A phenylalanine sits on a loop of the RNase A-like domain-containing protein from Acetobacter papayae, its aromatic ring just ahead of a beta strand. That loop, the neighbouring strands and a nearby helix make up the site for a 64-residue minibinder. Every structure and every change in binding described here is computed, not measured.

The target sequence: MQEGRTLPRADTGGYLTASGQPSSSNHEVGGYTLQRHVYLTKADIEERFTKEKHFAVSLFLSKEDAERAIHKVLVDNSDKIEDWLTHTGVGARLEIEGYISGKGAVVIESVNRQHKAARRIRVTIVSKELRGMAYYIHTVRLYQ

The starting binder: QIRVVEVDAEYDDNGEKKRAQFTLFIEEDPEGKIMHVIVVIDNPEDVKEVLNFLGDIIMEVLRQ

A model of the two together, with the target as the first chain:
């Protein structure tokens, strides 16, 4: 069994149609994908969203960058993950951290704020067998 | 509580039609409030466009 080689997109499988209906066939993961086609005009560039909402954004410049960063953190923490799996019950969570290069990822504190190179990453995994692995990636967060 | 949205955005930039493709992983709390968004760009050449319109695109996705 490969230890911790799970990426967020690889584990969720499935999508919704353009109408928003579920099209997922993934019985192991309740994930689905919603496809949206968006037309933007000059007026749509208005920054109303950021004035009313505040949340963090972690942005990977490509799928390959995301896979590489997550994989590295999982490999670098493989002893910790293995030890955790021997002591934990199904549904338990583990947070692991690592360093990444600043080249493939960006942190944004809100959607219209300045972008900063991401140099640290935190991955949250959940103990549950999924697609032949003993855990799955629940979420990822990037930091300066 | 992770919602996955694949986005195909088109917009007009001074008469030039442009397109950006990317995936959002949206983390929500139990009440539906967005806590964090992960963006994975499909084509690195789209980075500038994605960053320019990210807020508007997220709001459009959430209007559903």
């Amino acid at each position: 069994m490969q230890e911790g080689r799970t990426l967020p997109r690889a584990d969720t499988g499935g999508y919704l149609t353009a109408s928003g209906q579920p099209s997922s066939s993934n019985h192991e993961v309740g994930g689905y994908t919603l496809q949206r086609h968006v037309y933007l005009t000059k007026a749509d560039i208005e920054e109303r969203f950021t004035k009313e909402k505040h949340f963090a954004v972690s942005l990977f410049l490509s799928k390959e960058d995301a896979e590489r960063a997550i994989h590295k953190v999982l490999v670098d923490n493989s002893d910790k993950i293995e030890d955790w799996l021997t002591h934990t019950g199904v549904g338990a969570r583990l947070e692991i951290e690592g360093y990444i290069s600043g080249k493939g990822a960006v942190v944004i504190e809100s959607v219209n704020r300045q972008h900063k190179a991401a140099r640290r990453i935190r991955v949250t995994i959940v103990s549950k067998e999924l697609r032949g692995m003993a855990y799955y990636i629940h979420t990822v967060r990037l930091y300066q | 509580q992770i919602r996955v949205v694949e986005v195909d955005a088109e917009y007009d930039d001074n008469g030039e039609k442009k397109r950006a493709q990317f995936t959002l992983f949206i983390e929500e709390d139990p009440e539906g409030k967005i806590m964090h968004v992960i963006v994975v760009i499909d084509n690195p050449e789209d980075v500038k466009e994605v960053l320019n319109f990210l807020g508007d695109i997220i709001m459009e996705v959430l209007r559903q």

The phenylalanine is the target's Phe55. In the starting model, the binder's first strand pairs backbone to backbone with target Leu34 through Leu40, and its third strand with target Ala56 through Phe60. Each step below makes one or more replacements in the binder and is compared with the running best.

Do Val5 to Trp, Asp8 to Gln, Thr23 to Glu and Ile57 to Val make a weaker binder? Val5 rests on target Leu34 and Arg36, and Asp8 bonds along target Arg36 to Val38. Ile57 grazes target Leu40, while Thr23 has no lasting partner.

Yes, far weaker by prediction, so the starting design stays. The variant finds no reliable position on the target. Disturbing the first strand is a plausible cause, though no single replacement can be blamed.

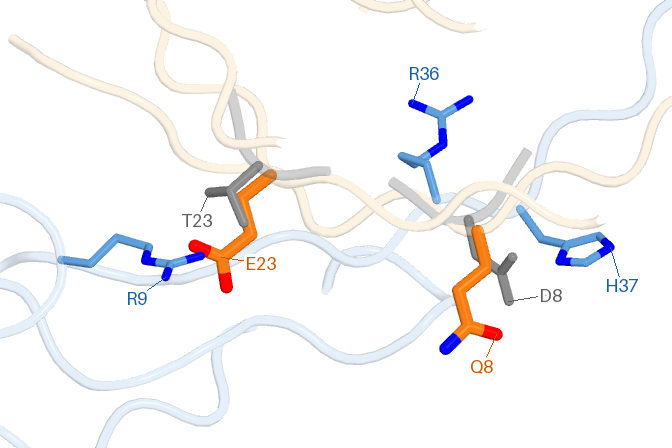
Asp8 to Gln and Thr23 to Glu, overlaid on the earlier pose with target Arg9, Arg36 and His37; old side chains are gray, new ones orange and target residues blue. Only one of the repeated predictions is pictured each time, with dashes for its possible hydrogen bonds; the text goes by what most predictions agree on, which may be fewer bonds.

Would Val37 to Ala, Glu60 to Arg and Gln64 to His give a better or a worse binder? Val37 lies against target Phe55 while pairing with target Ala56 and Ser58. Glu60 touches target Val38, and Gln64 brushes target Arg36.

A much worse one, the prediction says. Ala37 keeps the backbone bonds but meets target Phe49 instead, and Arg60 forms a salt bridge with target Glu46. The binder shifts and loses first-strand contacts, which the new charge pair apparently cannot repay.

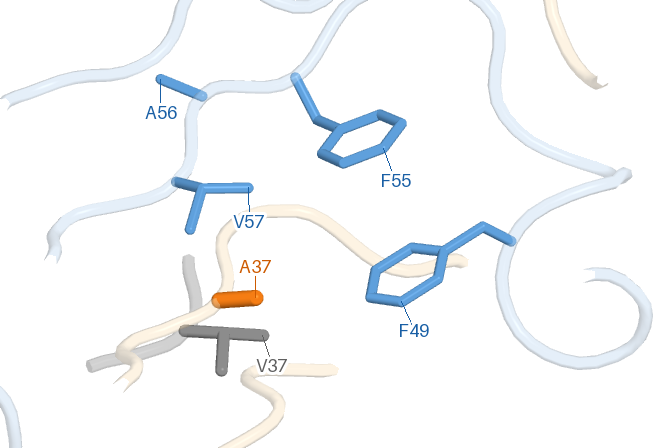
Val37 to Ala, with target Phe49, Phe55, Ala56 and Val57.

Asp8 to Asn, Glu10 to Lys and Glu27 to Asp: good idea or bad? Asp8 and Glu10 pair with the target's backbone and lean on its His37 and Tyr39 respectively. Glu27 just reaches target Thr139.

Bad idea: predicted binding drops steeply, and no convincing complex emerges. Neutralizing one charge and reversing another may make the first strand less suited to the stretch around target Arg36.

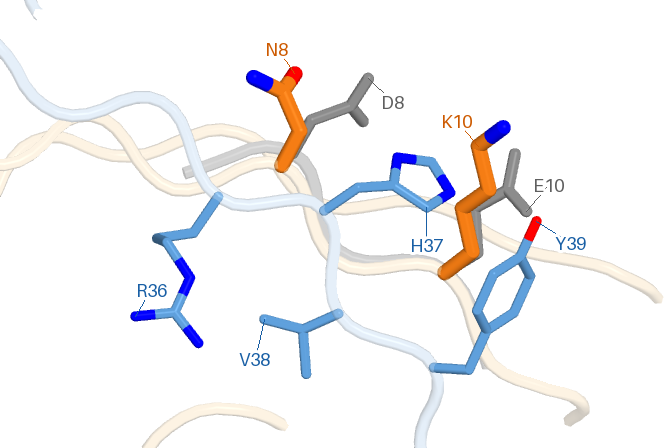
Asp8 to Asn and Glu10 to Lys, overlaid on the earlier pose beside target Arg36 through Tyr39.

Does Phe25 to His improve recognition of the target? Phe25 sits on the binder's second strand and makes no consistent contact across the interface.

No, modelled recognition worsens sharply. His25 touches target Tyr15 and Leu16 and hydrogen-bonds to the former's backbone, but the binder moves and its first strand changes partners. The more polar ring may favor a different, poorer seating in this design.

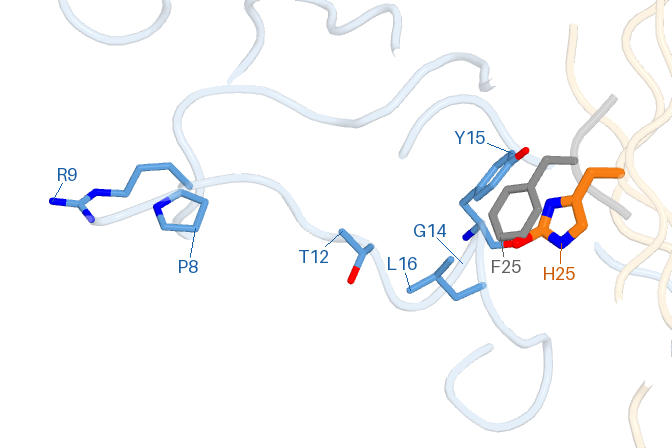
Phe25 to His, with target residues including Gly14, Tyr15 and Leu16.

Are Glu6 to Trp, Ala9 to Ser and Phe25 to Tyr bad news for binding? Glu6 touches target Thr33, pairs with target Leu34 and Arg36, and hydrogen-bonds to target Gln35. Ala9 skims target Val38, and Phe25 is still unengaged.

Yes, predicted binding suffers badly, with no dependable docking. Tryptophan cannot accept a hydrogen bond as glutamate does, which might matter beside target Gln35, but the other replacements could be responsible too.

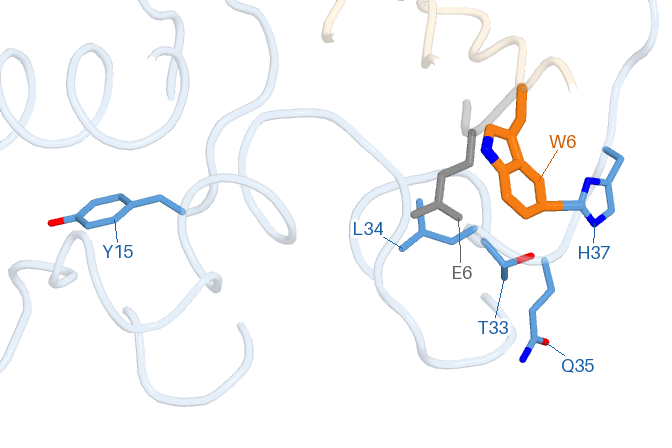
Glu6 to Trp, with target Thr33, Leu34, Gln35 and His37.

Is the binder weaker with Glu6 to Gln, Asp12 to Tyr, Leu51 to Val and Ile58 to Pro? Glu6 bonds to target Gln35, and Asp12 lightly meets target Leu40. From the binder's helices, Leu51 reaches target His115 and Ile58 reaches target Phe55.

Yes, it is predicted to be weaker. Gln6 now pairs with target Gln35 and Val38, so the strand has slipped along its partner, and the other new residues hold no steady contact. Proline, which lacks a backbone hydrogen to donate, may also distort the second helix.

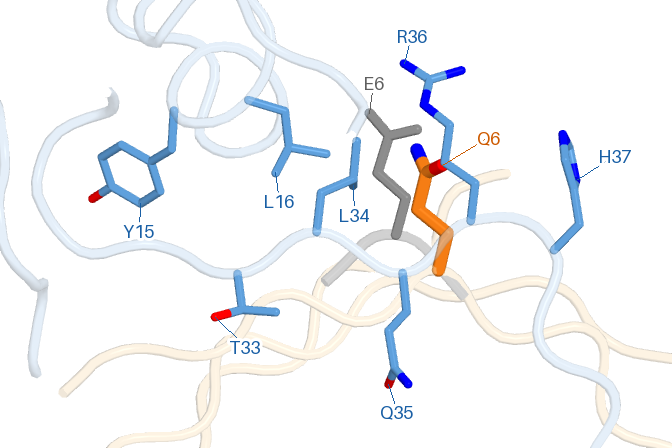
Glu6 to Gln, with target Thr33 through His37.

Do Glu10 to Asp, Ile38 to Val and Glu60 to Asp leave the binder better or worse? Glu10 pairs with target Val38 and Leu40, Ile38 nestles against target Phe60 and Val140, and Glu60 touches target Val38.

Worse, as computed. In a shifted complex, Asp10 loses its hold, the binder's Val38 meets target Ser58 and Phe60 but not Val140, and Asp60 lands near the equally negative target Glu46. Shorter reach and charge repulsion could both contribute.

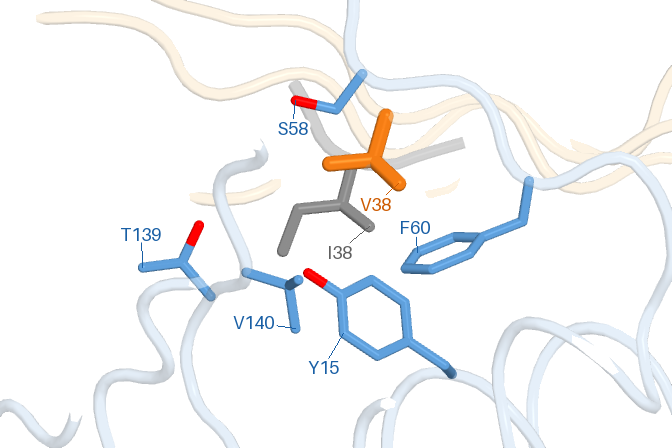
Ile38 to Val, with target Ser58, Phe60 and Val140.

What about Ile38 to Leu alone, a good move or a bad one? This rearranges the branching of the third-strand side chain that meets target Phe60 and Val140.

Neither, really: predicted binding holds about steady, and the start remains the running best. Leu38 keeps both partners and adds target Tyr15 and Ser58, while the binder shifts and trades some first-strand contacts. This greasy patch seems to accept either shape.

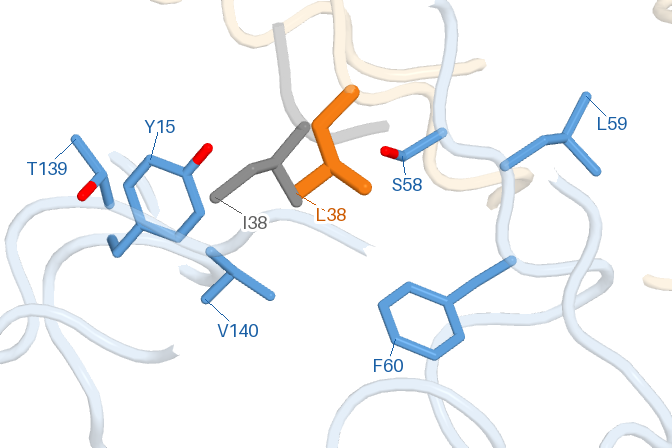
Ile38 to Leu, with target Tyr15, Ser58, Phe60 and Val140.

Is the target better recognized after Glu6 to Ala, Glu27 to Asp, Leu51 to Met and Phe53 to Trp? Glu6 bonds to target Gln35, Glu27 grazes target Thr139, and Leu51 touches target His115. Phe53, in a binder loop, covers target Leu40 and Ile45.

No, computed recognition is far poorer, and the binder's placement becomes uncertain. Losing the polar group at position 6 or crowding position 53 might explain it, but these effects cannot be separated.

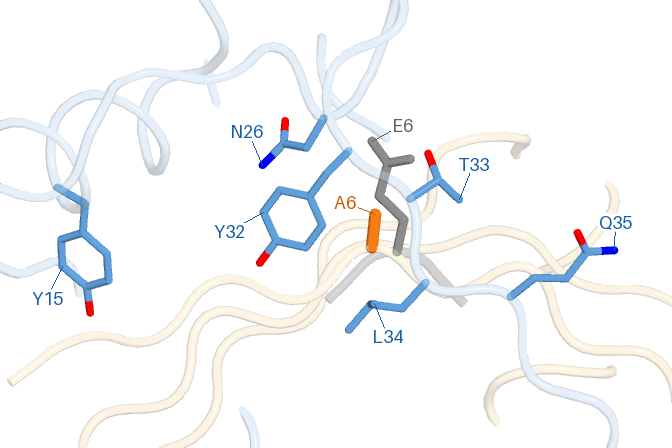
Glu6 to Ala, with target Tyr32 through Gln35.

Do Glu10 to Asp, Asp42 to Tyr and Val61 to Pro spell trouble? Glu10 lies on target Tyr39 within the strand pairing, Asp42 has no regular partner, and Val61 brushes target Arg36.

Yes, expected binding falls a long way, leaving no trustworthy pose to inspect. Asp10 has now appeared in two poorer variants, although a proline in the second helix is also a reasonable suspect.

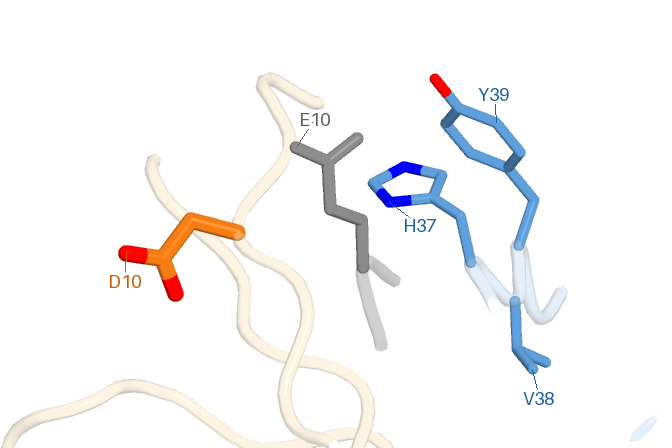
Glu10 to Asp, overlaid on the earlier pose beside target His37, Val38 and Tyr39.

Might Val7 to Ser weaken the binder? Val7 sits midway along the first strand, against target Val38.

Yes, modelled binding weakens. Ser7 only skims target Val38 and Leu40, and the binder moves, losing contacts earlier in the strand even as its Glu28 gains a salt bridge to target Arg48. Valine is hydrophobic and favors strands, and serine probably gives up both advantages.

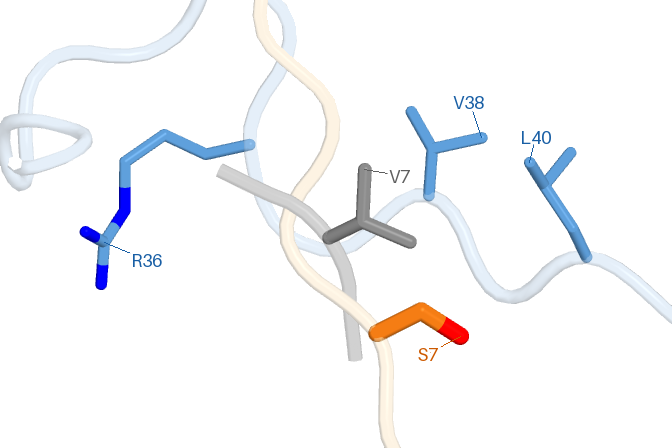
Val7 to Ser, with target Arg36, Val38 and Leu40.

Better or worse with Asp8 to Glu, Pro44 to Glu and Leu54 to Ala? Asp8 is paired along target Arg36 to Val38. Pro44 makes glancing contact with target Leu61 and Ser62, as Leu54 does with target Val57, Ile108 and Val111.

Far worse in the prediction, with no settled arrangement. Gln, Asn and Glu at position 8 have all met this fate, suggesting that aspartate's length matters as well as its charge, though each came with other replacements.

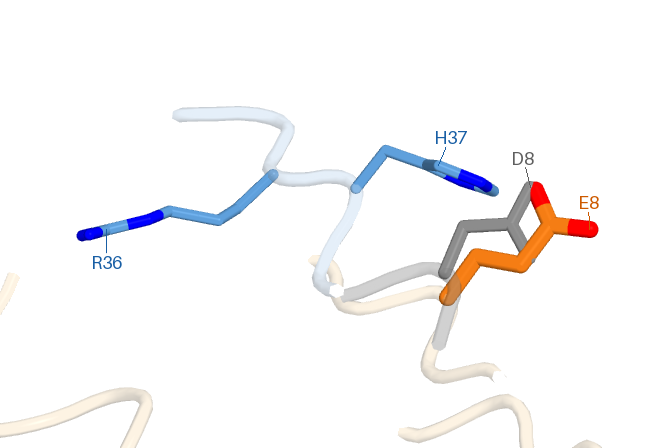
Asp8 to Glu, with target Arg36 and His37.

Ile38 to Leu, Gly55 to Tyr and Glu60 to Ala: good idea or bad? Ile38 contacts target Phe60 and Val140. In the second helix, Gly55 scarcely reaches target Phe49 and Val111, and Glu60 touches target Val38.

Good idea: predicted affinity rises, and this becomes the running best. Tyr55 lies among target Phe55, Ile108, Ser110 and Arg113, and the binder's Asp56 gains a salt bridge to that arginine. Leu38 adds target Ser58 and Ala60 grazes target Leu40, while the binder's Glu6 loses some contacts. A ring filling space that glycine left empty is the likeliest explanation, since Leu38 alone was neutral, but Ala60 may share the credit.

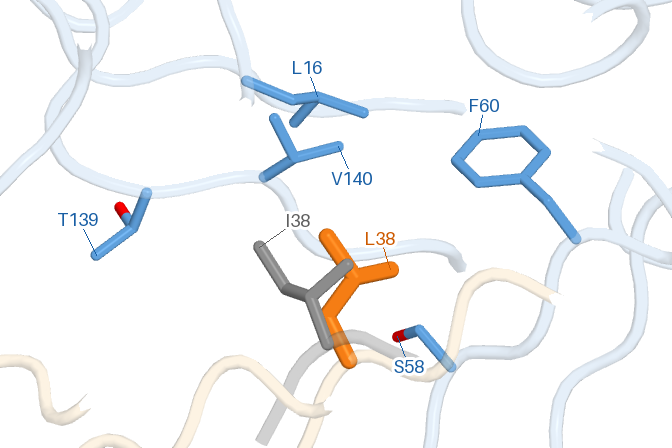
Ile38 to Leu, with target Leu16, Ser58, Phe60 and Val140.

Does Asp42 to Val improve recognition? Asp42, at the end of the binder's third strand, has no stable contact with the target.

Yes, predicted recognition improves, and the replacement is carried forward. Val42 has no steady partner either. Elsewhere, the binder's Val4 and Glu6 regain target Thr33, while its Ile41 loses a backbone bond to target Lys63. Local contacts don't explain the gain, though valine's preference for strands may help indirectly.

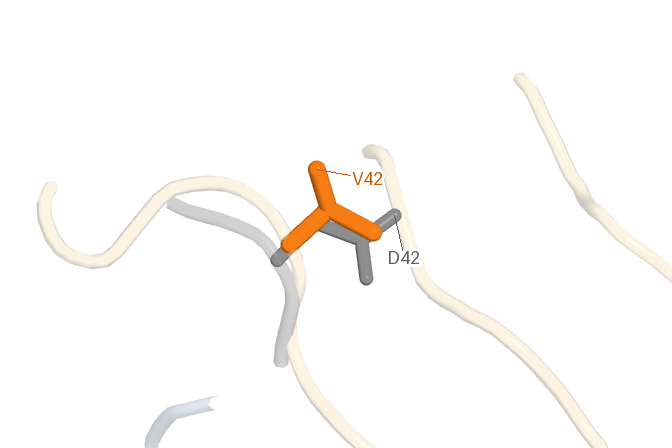
Asp42 to Val, with no target residue near enough to draw.

Is it bad news to combine Val5 to Tyr, Tyr11 to Leu, Asn52 to Pro and Arg63 to His? Val5 touches target Arg36, Tyr11 target Leu40 and Ile45, and Arg63 target Phe49. Asn52 sits in a loop without a target partner.

No, good news: computed binding rises, and all four join the running best. Tyr5 spans target Leu34 and Arg36, Leu11 keeps target Leu40, His63 keeps target Phe49, and Pro52 stays unengaged. The binder's Asp12 gains a hydrogen bond to target Tyr39, although its Tyr55 loses bonds to the backbone of target Ile108 and Ser110. A better seated first strand may be the benefit, but no replacement is isolated.

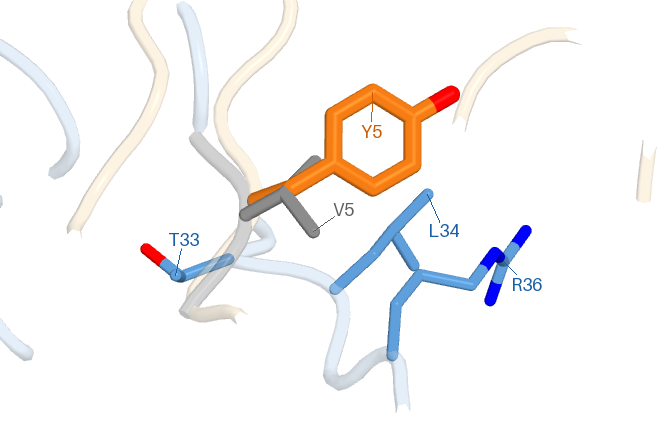
Val5 to Tyr, with target Thr33, Leu34 and Arg36.

Would Ile2 to Leu, Val4 to Thr and Phe25 to His loosen the binder's grip? By now Ile2 rests on target His138 and Thr139, Val4 on target Pro22 and Thr33, and Phe25 on target Leu16 and Gly20.

No, the predicted grip is about equivalent, so the running best stands. Leu2 keeps its partners, Thr4 keeps target Thr33 and the pairing with target Leu34, and His25 keeps target Leu16. His25 was costly in the starting design, so its effect apparently depends on the surrounding sequence.

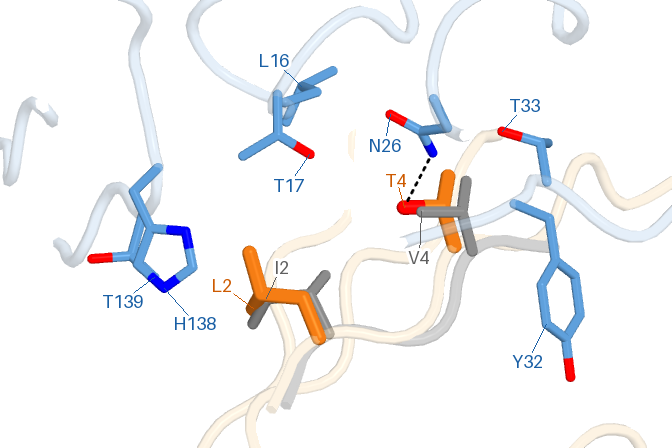
Val4 to Thr and Ile2 to Leu, with target residues including Thr33, His138 and Thr139.

Do Glu6 to Phe, Val37 to His and Asp56 to Leu make a better or a worse binder? Glu6 hydrogen-bonds to target Gln35, Val37 touches target Phe55 and pairs with target Ala56 and Ser58, and Asp56 leans on target Ile45 and Phe49.

A worse one, as modelled. Phe6 preserves the strand pairing and Leu56 adds target Arg48, but His37 loses the backbone bond to target Ala56, and the binder's Ile34 leaves target Phe55. The larger, polar histidine may fit poorly at that end of the strand.

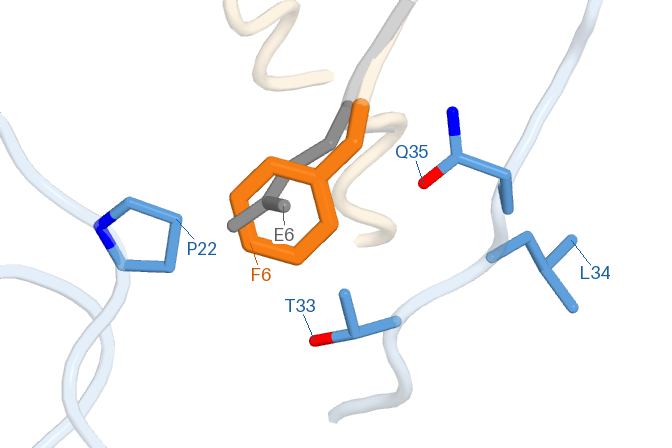
Glu6 to Phe, with target Pro22, Thr33, Leu34 and Gln35.

Is Thr23 to Val a good idea or a bad one? It exchanges a hydroxyl for a methyl at a second-strand position with no lasting target contact.

A bad one: predicted binding drops sharply. Val23 is no more engaged, yet the binder shifts, breaking hydrogen bonds from its Asp12 to target Tyr39 and from its His36 to target Ser58. Contacts at position 23 offer no explanation; perhaps the hydroxyl supports the binder's own fold.

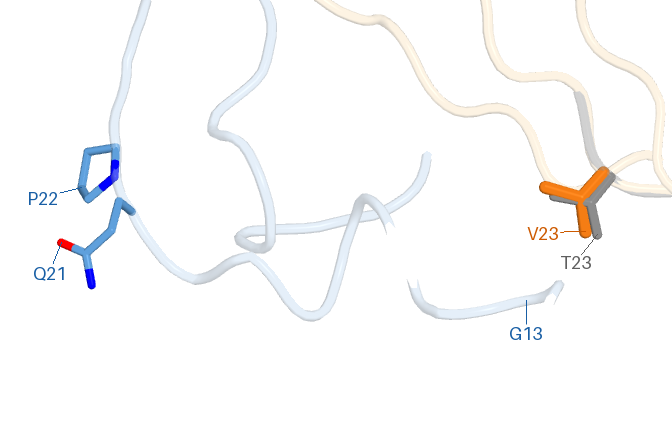
Thr23 to Val, with target Gly13, Gln21 and Pro22.

Can His36 to Met, Val37 to Lys, Leu38 to Arg and Val40 to Leu improve recognition? Along the third strand, His36 bonds to target Ser58, Val37 meets target Phe55, and Leu38 and Val40 both lie against target Phe60.

No, predicted recognition is much worse, and the binder has no well-defined place on the target. Putting long, charged side chains against two phenylalanines probably spoils a hydrophobic fit, and methionine is a poor substitute for histidine in a hydrogen bond.

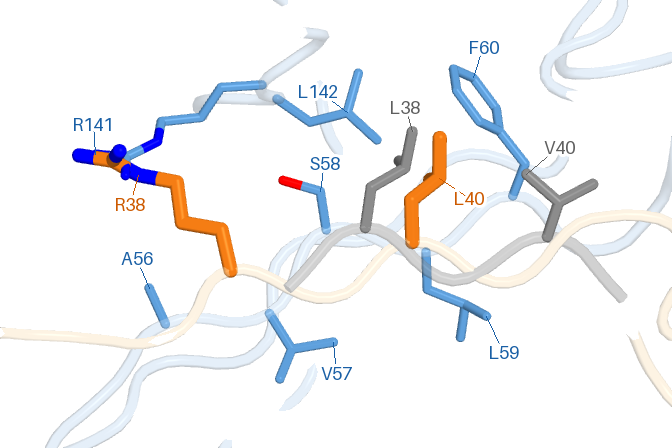
Val40 to Leu and Leu38 to Arg, overlaid on the earlier pose with target Ala56 through Phe60, Arg141 and Leu142.

The overall best carries Val5 to Tyr, Tyr11 to Leu, Ile38 to Leu, Asp42 to Val, Asn52 to Pro, Gly55 to Tyr, Glu60 to Ala and Arg63 to His. It is predicted to bind far better than the start, with a confidently modelled interface.

Its sequence: QIRVYEVDAELDDNGEKKRAQFTLFIEEDPEGKIMHVLVVIVNPEDVKEVLPFLYDIIMAVLHQ

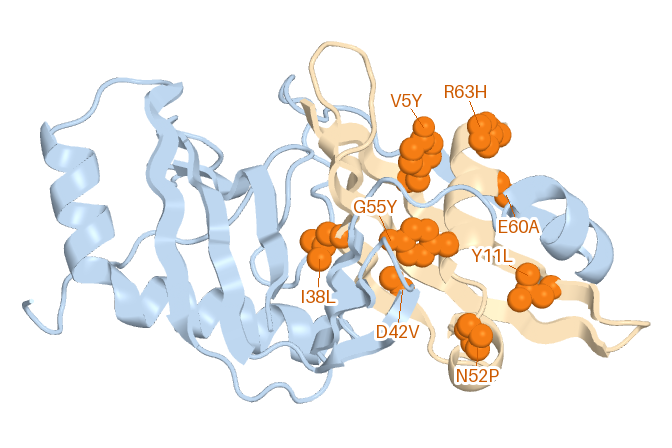
The whole final complex, with the target pale blue, the binder pale orange and side chains that differ from the start as orange spheres.

Against this target, the predictions favor a binder that keeps two strands in register. The first follows target Leu34 through Lys42, with hydrophobic or aromatic side chains at binder positions 5, 7 and 11 and acidic ones at 6, 8, 10 and 12. The other follows target Ala56 through Phe60, with the binder's His36 bonding to target Ser58 and aliphatic residues at 37 through 41 covering target Phe55, Leu59, Phe60 and Leu61. Isoleucine or leucine serves at binder position 38, and valine is preferred to aspartate at 42.

The favored second helix sets a tyrosine at binder position 55 among target Phe55, Val57, Ile108 and Arg113. The binder's Ile58 and Met59 help surround that phenylalanine, and a small alanine at 60 sits by target Leu40.

The predictions disfavor serine at binder position 7 and valine at 23, each tested alone. Less certainly, because they came in combinations, they also disfavor replacing the acids at 6, 8 and 10, putting prolines in the second helix, and bringing charged side chains against the target's Phe55 and Phe60.